Designing a minibinder for Altered inheritance of mitochondria protein 41

The binder covers a mostly helical surface of Altered inheritance of mitochondria protein 41, from leotiomyceta, where lysines and arginines surround a small hydrophobic patch. All structures and binding effects described here are inferred by computation, not observed in experiments.

Target sequence: MIRLNVIRALISETNNAAKTASPIQTDIQLLSLIRKRLNASKDAAKEFDAAERPDLKENEDAQVVVLEEYASQVKTLPIAEIKEVISNEIAAMINANTKPNQGTVLKALFAAGGPLDGKPVDRKEVVTEVKNALS

Starting binder, 94 residues: SNEEQTLIVTDKDGEVHEVDFTVDNVDDLAYTLYVIFRDEIDPNEKKNTFIFDFEKGGTLTLEYDKDKDTLDVDLTIPEDGKIVKVKRTVPINQ

Structure prediction before any mutation:
Amino acid sequence: MIRLNVIRALISETNNAAKTASPIQTDIQLLSLIRKRLNASKDAAKEFDAAERPDLKENEDAQVVVLEEYASQVKTLPIAEIKEVISNEIAAMINANTKPNQGTVLKALFAAGGPLDGKPVDRKEVVTEVKNALS
Amino acid sequence: SNEEQTLIVTDKDGEVHEVDFTVDNVDDLAYTLYVIFRDEIDPNEKKNTFIFDFEKGGTLTLEYDKDKDTLDVDLTIPEDGKIVKVKRTVPINQ
Repeated sequence: MIRLNVIRALISETNNAAKTASPIQTDIQLLSLIRKRLNASKDAAKEFDAAERPDLKENEDAQVVVLEEYASQVKTLPIAEIKEVISNEIAAMINANTKPNQGTVLKALFAAGGPLDGKPVDRKEVVTEVKNALS
Repeated sequence: SNEEQTLIVTDKDGEVHEVDFTVDNVDDLAYTLYVIFRDEIDPNEKKNTFIFDFEKGGTLTLEYDKDKDTLDVDLTIPEDGKIVKVKRTVPINQ
């Protein structure tokens, strides 16, 4: 029942996205959809916990487990490759006499034609690694 | 005066992010926060608003507009004994 409900919700959101300018066509777009569903279920679990409804919270927690399983099946770039891409971008900015900061590096990485544009990456991991590289 | 400041944010996964900025690079701050919080955007809403409070006082409001693909930033912070206010509209795909 929990897995079927998760699958139905993902199908519904994929169908809704196909009606917009931003259809789900890549693994990274699917990962983003799964993570948005994850966050919605985590919010609901917090609300049910505050309302002292452990029965409803348990149901949301179970959906999170299933969604995390599906997210783990989406292959992402290895961390070593991400670090190399970041280092190359920072070096390119320095060579162009542009001072790198978190925002300018992230924009260069994810902009159209950038080295991480359309790549299956964990964006929060990239943010962390950019900050580490600028330290 | 452009004092470097740090915004500390916690996402829904409980991960803490430290984002350094000055009032002169508010556009870059907005983009960094967008990357961190992108998966928390409700795709059924035309506008999503995130509000961040600073430990030493002040607020940052970040509003994503789905139709325009823009970030509206409203920053109010104390700096050098006065209140600094910055409002910006930042396009994401430019």

The binder meets this surface mainly with its first helix and first two strands. Each step makes one or more replacements in the parent, the best binder so far.

1. Rate aspartate 28 to serine: helps, hurts, or neutral? Prediction: It hurts badly. In the parent's first helix, Asp28 hydrogen-bonds to target Asn101 and rests against target Gly103. The serine variant has no reliable modelled placement, perhaps because a shorter, uncharged side chain cannot keep that attachment. The parent stays.

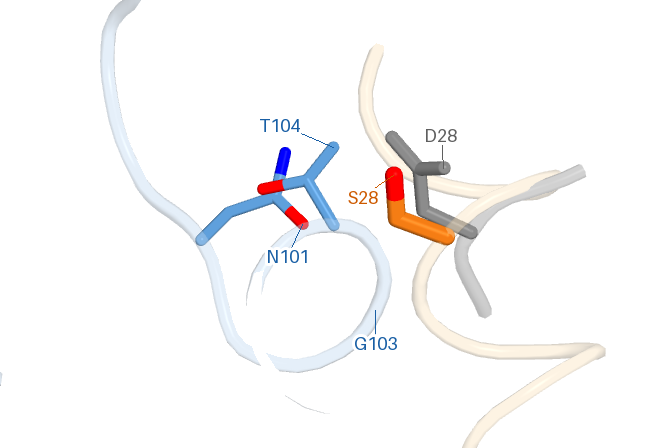
Aspartate 28 to serine, with the old side chain gray, the new one orange, and target Asn101, Gly103 and Thr104 blue. These views use one predicted model apiece and draw its polar contacts as dashes; some don't hold up in repeat predictions, and the text doesn't count them.

2. What does proline 91 to tyrosine do to affinity for the target? Prediction: It leaves it about the same. Pro91, in the binder's sixth strand, grazes target Lys107, while Tyr91 makes a backbone hydrogen bond to it. This peripheral bond brings no evident benefit, and the replacement is dropped.

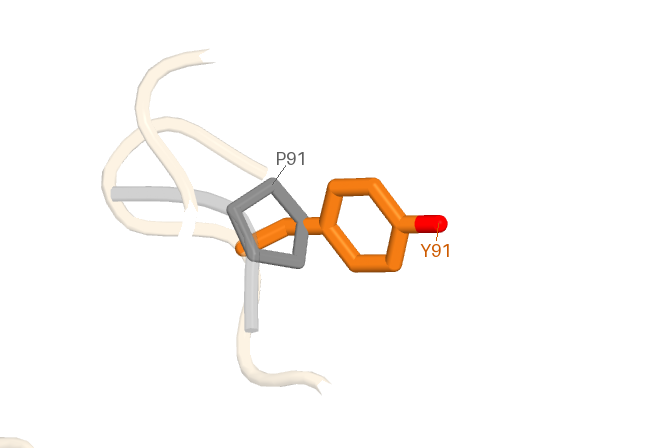
Proline 91 to tyrosine, with no target residue near enough to draw.

3. Would isoleucine 8 to threonine, aspartate 20 to glutamate and proline 78 to isoleucine together compromise the binder's hold? Prediction: Unlikely; the hold probably stays the same. Binder strand positions 8 and 78 make no lasting target contact before or after. Position 20 trades a salt bridge with target Lys131 for a light touch on target Gln102, suggesting that the bridge is dispensable. The parent stays.

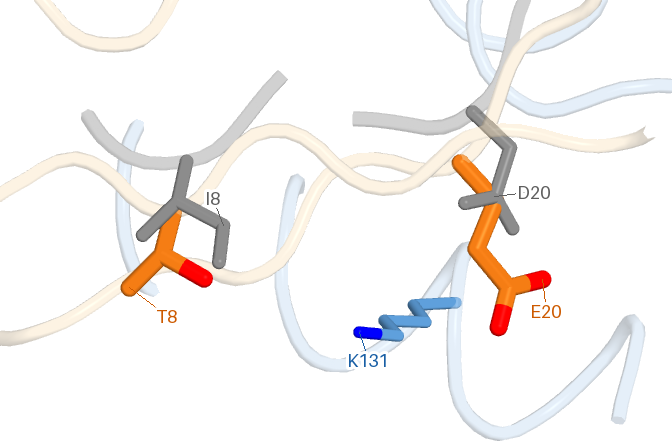
Aspartate 20 to glutamate and isoleucine 8 to threonine, with target Lys131.

4. How would binding shift if the binder took on aspartate 27 to glutamate? Prediction: It would probably strengthen. Neither residue at this first-helix position steadily touches the target, so direct contacts do not explain the gain. Elsewhere, binder Asp20 acquires a backbone hydrogen bond to target Gln102. Glutamate suits helices better than aspartate and may steady this one. The variant becomes the parent.

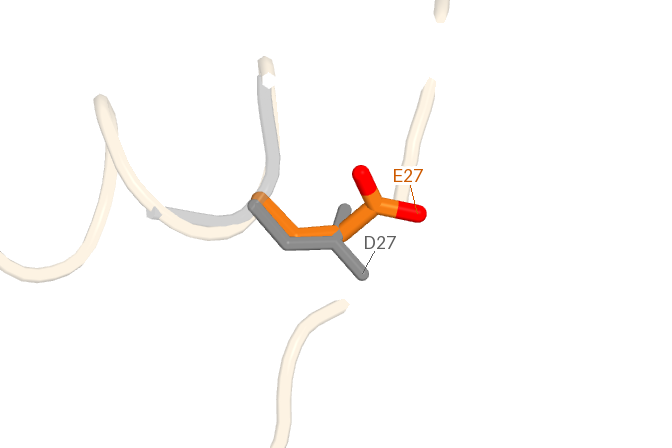
Aspartate 27 to glutamate, with no target residue near enough to draw.

5. Rate aspartate 13 to threonine: helps, hurts, or neutral? Prediction: It hurts. Asp13, in a binder loop, forms a salt bridge with target Lys124. Thr13 instead lies against target Arg35 and Lys36 and makes a backbone hydrogen bond to target Asn39, while binder Asp20 loses its bond to target Gln102. The new contacts may not repay the loss of negative charge beside so basic a surface. Asp13 stays.

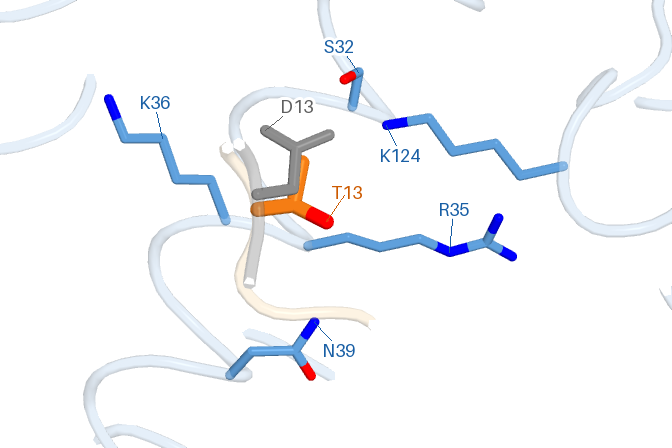
Aspartate 13 to threonine, with target Arg35, Lys36, Asn39 and Lys124.

6. What does threonine 32 to leucine do to affinity? Prediction: It reduces it sharply. From the binder's first helix, Thr32 touches target Gln102 and Leu106 and hydrogen-bonds to the backbone of target Gly103. The variant cannot be placed with confidence. Leucine is larger and has no hydroxyl, so it plausibly crowds the site while forfeiting the bond. Thr32 stays.

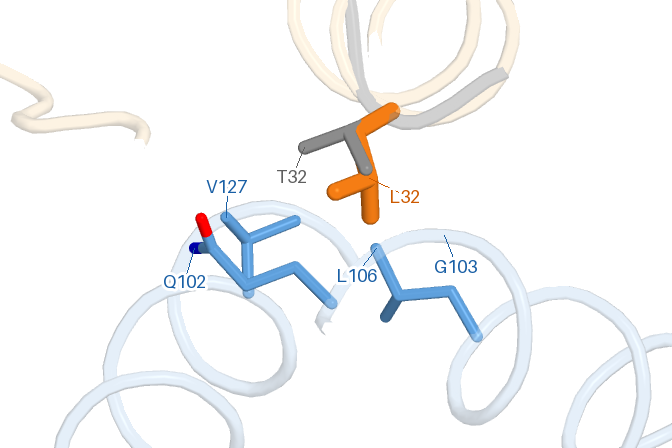
Threonine 32 to leucine, with target Gln102, Gly103, Leu106 and Val127.

7. Would histidine 17 to phenylalanine compromise the binder's hold? Prediction: Unlikely; the hold would probably tighten greatly. Both rings, on the binder's second strand, lie against target Lys124, but the less polar phenylalanine may better suit that lysine's hydrocarbon stem. Binder Glu18 gains a backbone hydrogen bond to target Gln102, although binder Asp13 loses its salt bridge with target Lys124. The variant becomes the parent.

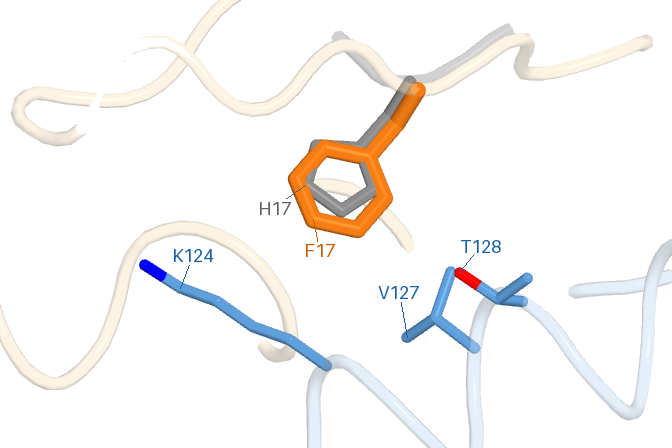
Histidine 17 to phenylalanine, with target Lys124, Val127 and Thr128.

8. How would binding shift with lysine 12 to serine, valine 35 to leucine and arginine 38 to proline? Prediction: It would likely weaken greatly. Binder loop position 12 has no steady contact either way. Leu35 adds target Leu106 and Phe110 to valine's contacts, and Pro38 still meets target Arg123. However, binder Asp28 no longer rests on target Asn101, and binder Thr32 loses its hydrogen bond. Proline or the bulkier leucine may unseat the helix, but this step cannot separate them. The parent stays.

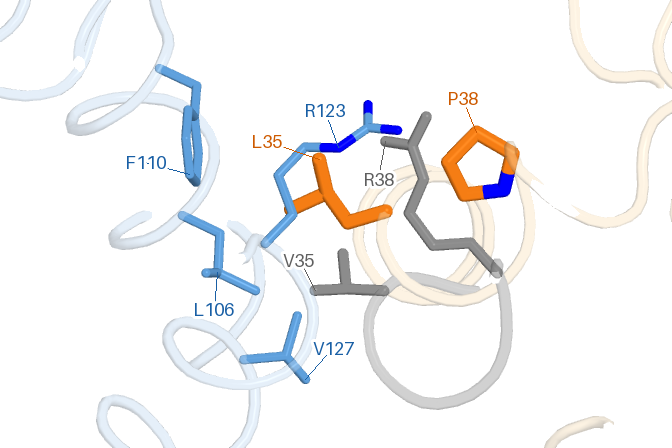
Valine 35 to leucine and arginine 38 to proline, with target Leu106, Phe110, Arg123 and Val127.

9. Rate lysine 12 to tryptophan, valine 35 to isoleucine and aspartate 39 to threonine as a set: helps, hurts, or neutral? Prediction: It hurts badly. Of these parent residues, only Val35 steadily touches the target, at Arg123 and Val127. No dependable complex emerges for the variant, so the contacts cannot assign blame. All three replacements are dropped.

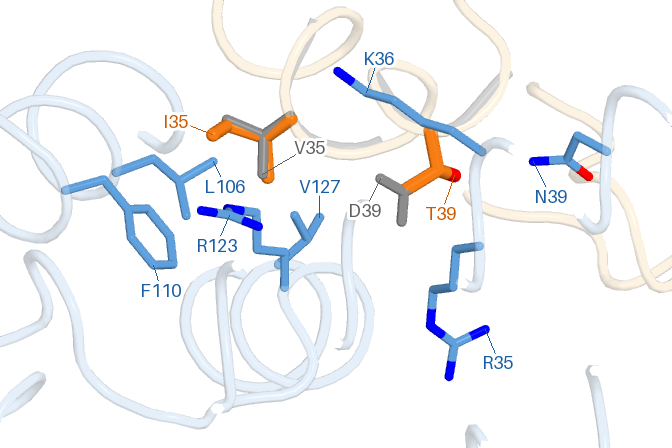
Valine 35 to isoleucine and aspartate 39 to threonine, with target Arg35, Asn39, Leu106, Phe110, Arg123 and Val127.

10. What do glutamate 15 to glutamine, phenylalanine 17 to leucine and aspartate 39 to glutamate do to affinity? Prediction: They reduce it sharply. Gln15 settles against target Lys124, Leu17 touches target Lys124 and Val127, and Glu39 brushes target Ile28. Binder Glu18 loses its backbone bond to target Gln102. Given step 7, removal of the ring is a reasonable suspect, though a negative charge also disappears. The parent stays.

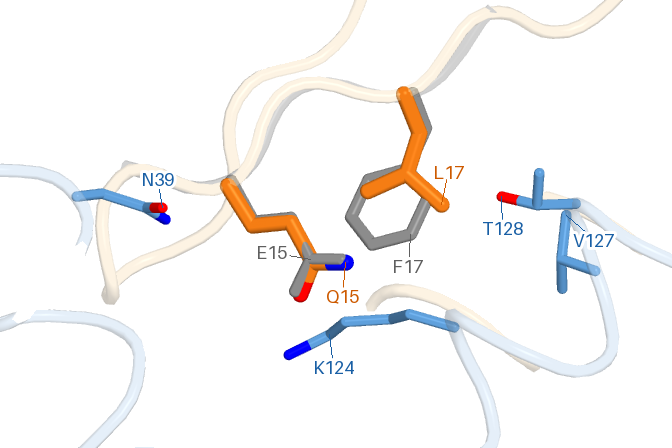
Phenylalanine 17 to leucine and glutamate 15 to glutamine, with target Asn39, Lys124, Val127 and Thr128.

11. Would glutamate 40 to aspartate compromise the binder's hold? Prediction: Unlikely; the hold probably stays the same. Glu40, at the end of the binder's first helix, has no steady target partner, whereas Asp40 hydrogen-bonds to target Asn39. Such a bond may do little more than replace bonds to water. The parent stays.

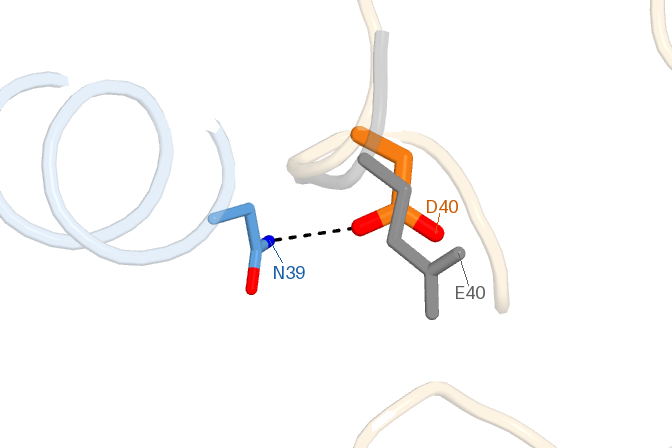
Glutamate 40 to aspartate, with target Asn39.

12. How would binding shift with isoleucine 92 to leucine? Prediction: It would probably not shift. The side chains are chemically similar, and neither keeps contact with the target from this loop in the binder's tail. Ile92 stays.

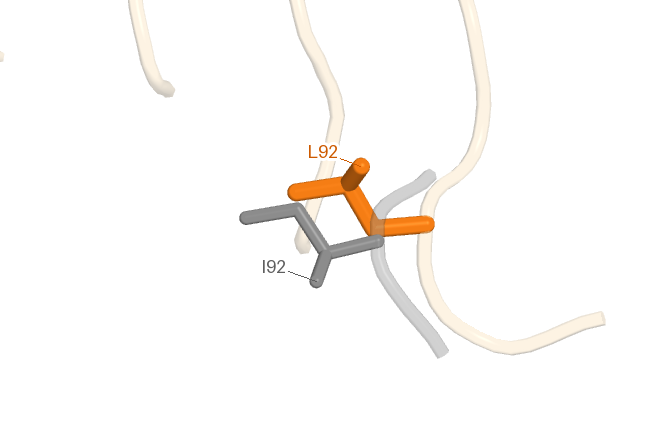
Isoleucine 92 to leucine, with no target residue near enough to draw.

13. Rate aspartate 13 to glutamate: helps, hurts, or neutral? Prediction: Neutral. In this parent Asp13 only grazes target Lys124, and the longer Glu13 forms a salt bridge with target Arg35. Together with step 5, this suggests that negative charge here matters more than any particular partner. Asp13 stays.

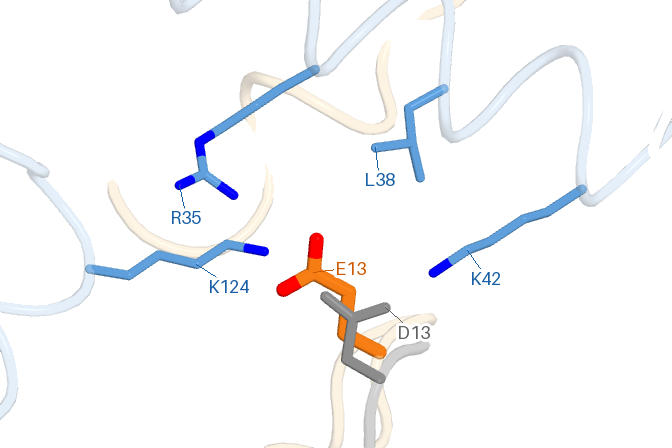
Aspartate 13 to glutamate, with target Arg35, Leu38, Lys42 and Lys124.

14. What do glutamate 15 to aspartate, arginine 38 to tyrosine and glutamate 40 to aspartate do to affinity? Prediction: They raise it. Binder Arg38 holds a positive charge beside target Arg123, and Tyr38 keeps the contact without the repulsion. Binder Val35 now also reaches target Leu106 and Phe110. Asp15 gives up glutamate's faint contacts, and Asp40, neutral alone in step 11, only brushes the target. Relief of repulsion is a plausible reason, but no variant isolates the tyrosine. All three replacements enter the parent.

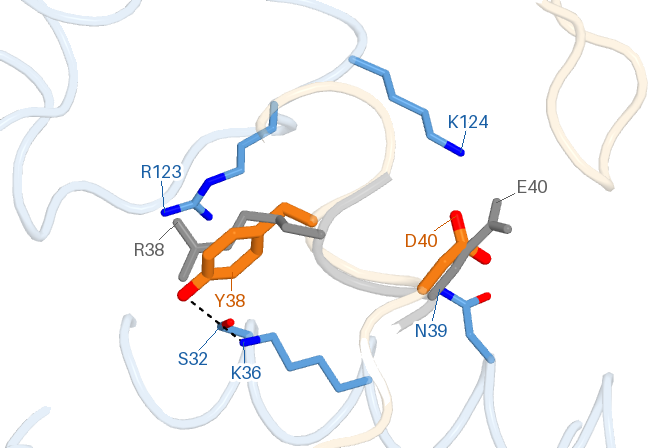
Arginine 38 to tyrosine and glutamate 40 to aspartate, with target Ser32, Lys36, Asn39, Arg123 and Lys124.

15. Would valine 35 to leucine compromise the binder's hold? Prediction: Yes, it likely would. Both residues touch target Leu106, Phe110, Arg123 and Val127, but with leucine, binder Asp28 and Thr32 lose their hydrogen bonds to target Asn101 and Gly103. The longer side chain may prop the helix away from those partners. Val35 stays.

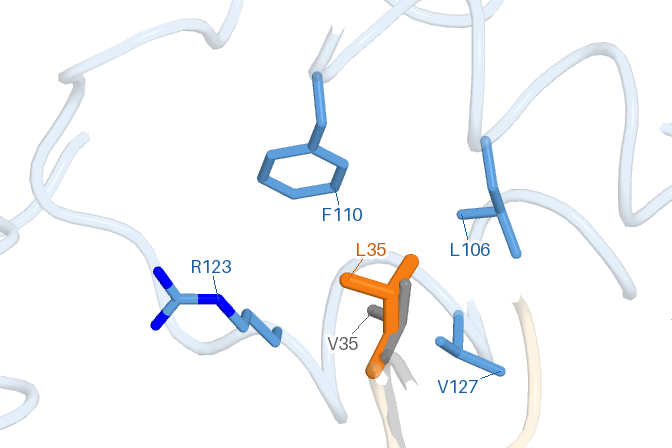
Valine 35 to leucine, with target Leu106, Phe110, Arg123 and Val127.

16. How would binding shift with isoleucine 41 to arginine? Prediction: It would likely weaken. Ile41, in a binder loop, lightly touches target Lys36, while Arg41 finds no steady partner. Binder Glu18 and Asp20 lose their backbone bonds to target Gln102, though new contacts appear elsewhere. Added positive charge near a basic surface may shift the binder. Ile41 stays.

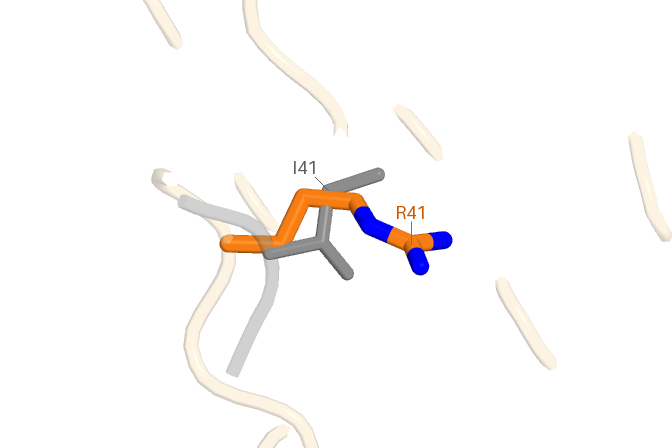
Isoleucine 41 to arginine, with no target residue near enough to draw.

17. Rate isoleucine 36 to tryptophan: helps, hurts, or neutral? Prediction: It hurts. Ile36, in the binder's first helix, rests on target Val127. Trp36 also reaches target Lys124, but binder Phe17 loses its contact with that lysine, and the backbone bonds to target Gln102 disappear. The large ring seems to compete with Phe17 for space. Ile36 stays.

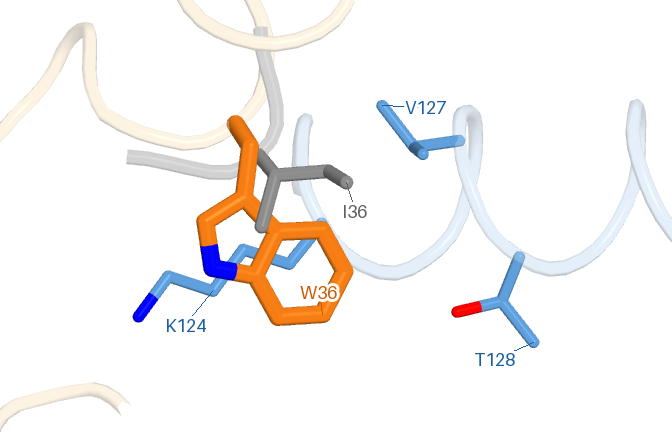
Isoleucine 36 to tryptophan, with target Lys124, Val127 and Thr128.

18. What does tyrosine 38 to proline do to affinity? Prediction: It reduces it sharply. Pro38 still meets target Arg123, but binder Thr32 loses its bond to target Gly103, as in step 8. Proline lacks the backbone hydrogen used in helical bonding and probably distorts the helix. Tyr38 stays.

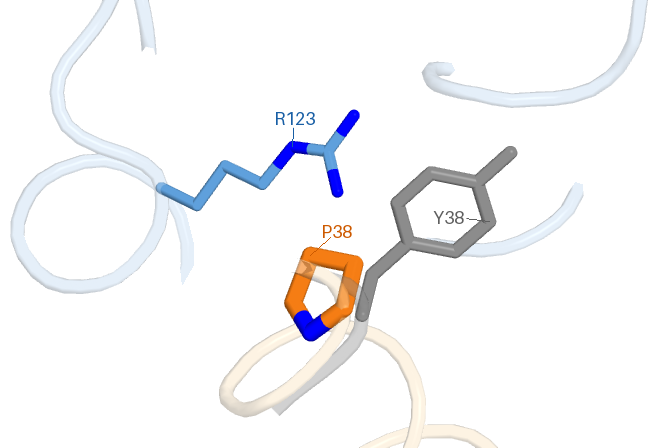
Tyrosine 38 to proline, with target Arg123.

19. Would phenylalanine 17 to valine compromise the binder's hold? Prediction: Yes, likely severely. Val17 touches target Lys124 and Val127, as the ring does in this parent. Yet the binder's helix loses contacts: Asp28 its packing with target Asn101, Thr32 its bond to target Gly103, and Val35 its touch on target Leu106. Valine may be too small to seat the binder as the ring does. Phe17 stays.

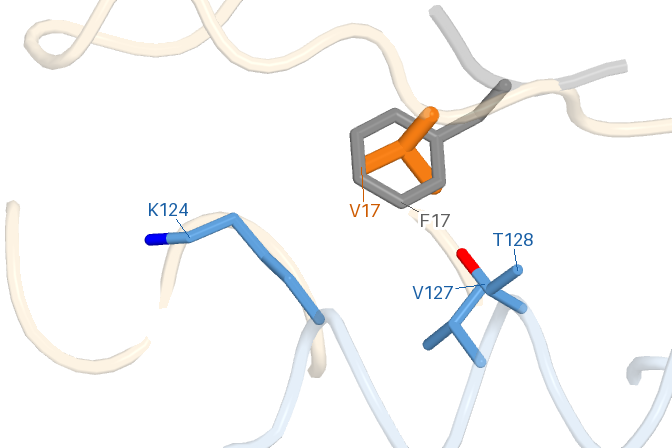
Phenylalanine 17 to valine, with target Lys124, Val127 and Thr128.

The best design overall comes from step 14: SNEEQTLIVTDKDGDVFEVDFTVDNVEDLAYTLYVIFYDDIDPNEKKNTFIFDFEKGGTLTLEYDKDKDTLDVDLTIPEDGKIVKVKRTVPINQ

It carries glutamate 15 to aspartate, histidine 17 to phenylalanine, aspartate 27 to glutamate, arginine 38 to tyrosine and glutamate 40 to aspartate. It is predicted to bind far better than the start, and its interface is modelled with confidence.

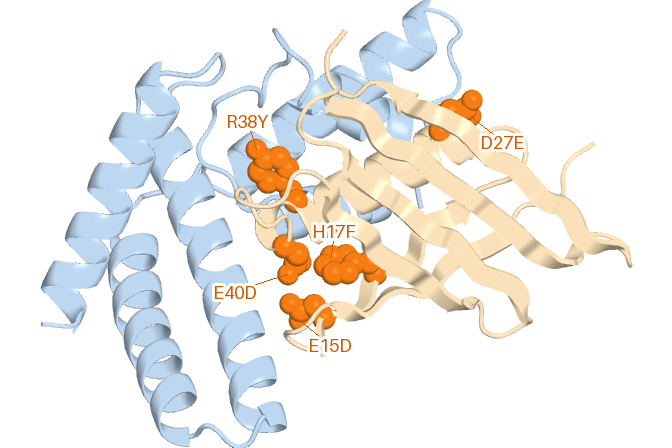
The final complex, with the target pale blue, the binder pale orange, and side chains that differ from the start as orange spheres.

Against this target, the predictions favor a closely seated binder helix. It needs aspartate at 28 and threonine at 32 to hydrogen-bond with target Asn101 and Gly103, and compact hydrophobic residues, Val35 and Ile36, over the patch formed by target Leu106, Phe110 and Val127. Binder Tyr31 also lies against target Leu106 and Lys107, though it is never varied. Glutamate is preferred at binder position 27 despite having no steady contact, and tyrosine at 38 appears to suit target Arg123.

Beside the helix, the predictions favor phenylalanine at binder position 17 against target Lys124 and Val127, backbone bonds from binder positions 18 and 20 to target Gln102, and an acidic residue at binder position 13. They disfavor extra bulk at binder positions 32, 35 and 36, serine at 28, proline at 38, a small aliphatic residue at 17 and arginine at 41. A new contact is expected to be worth little if it costs the hydrogen bonds that seat the helix and strand.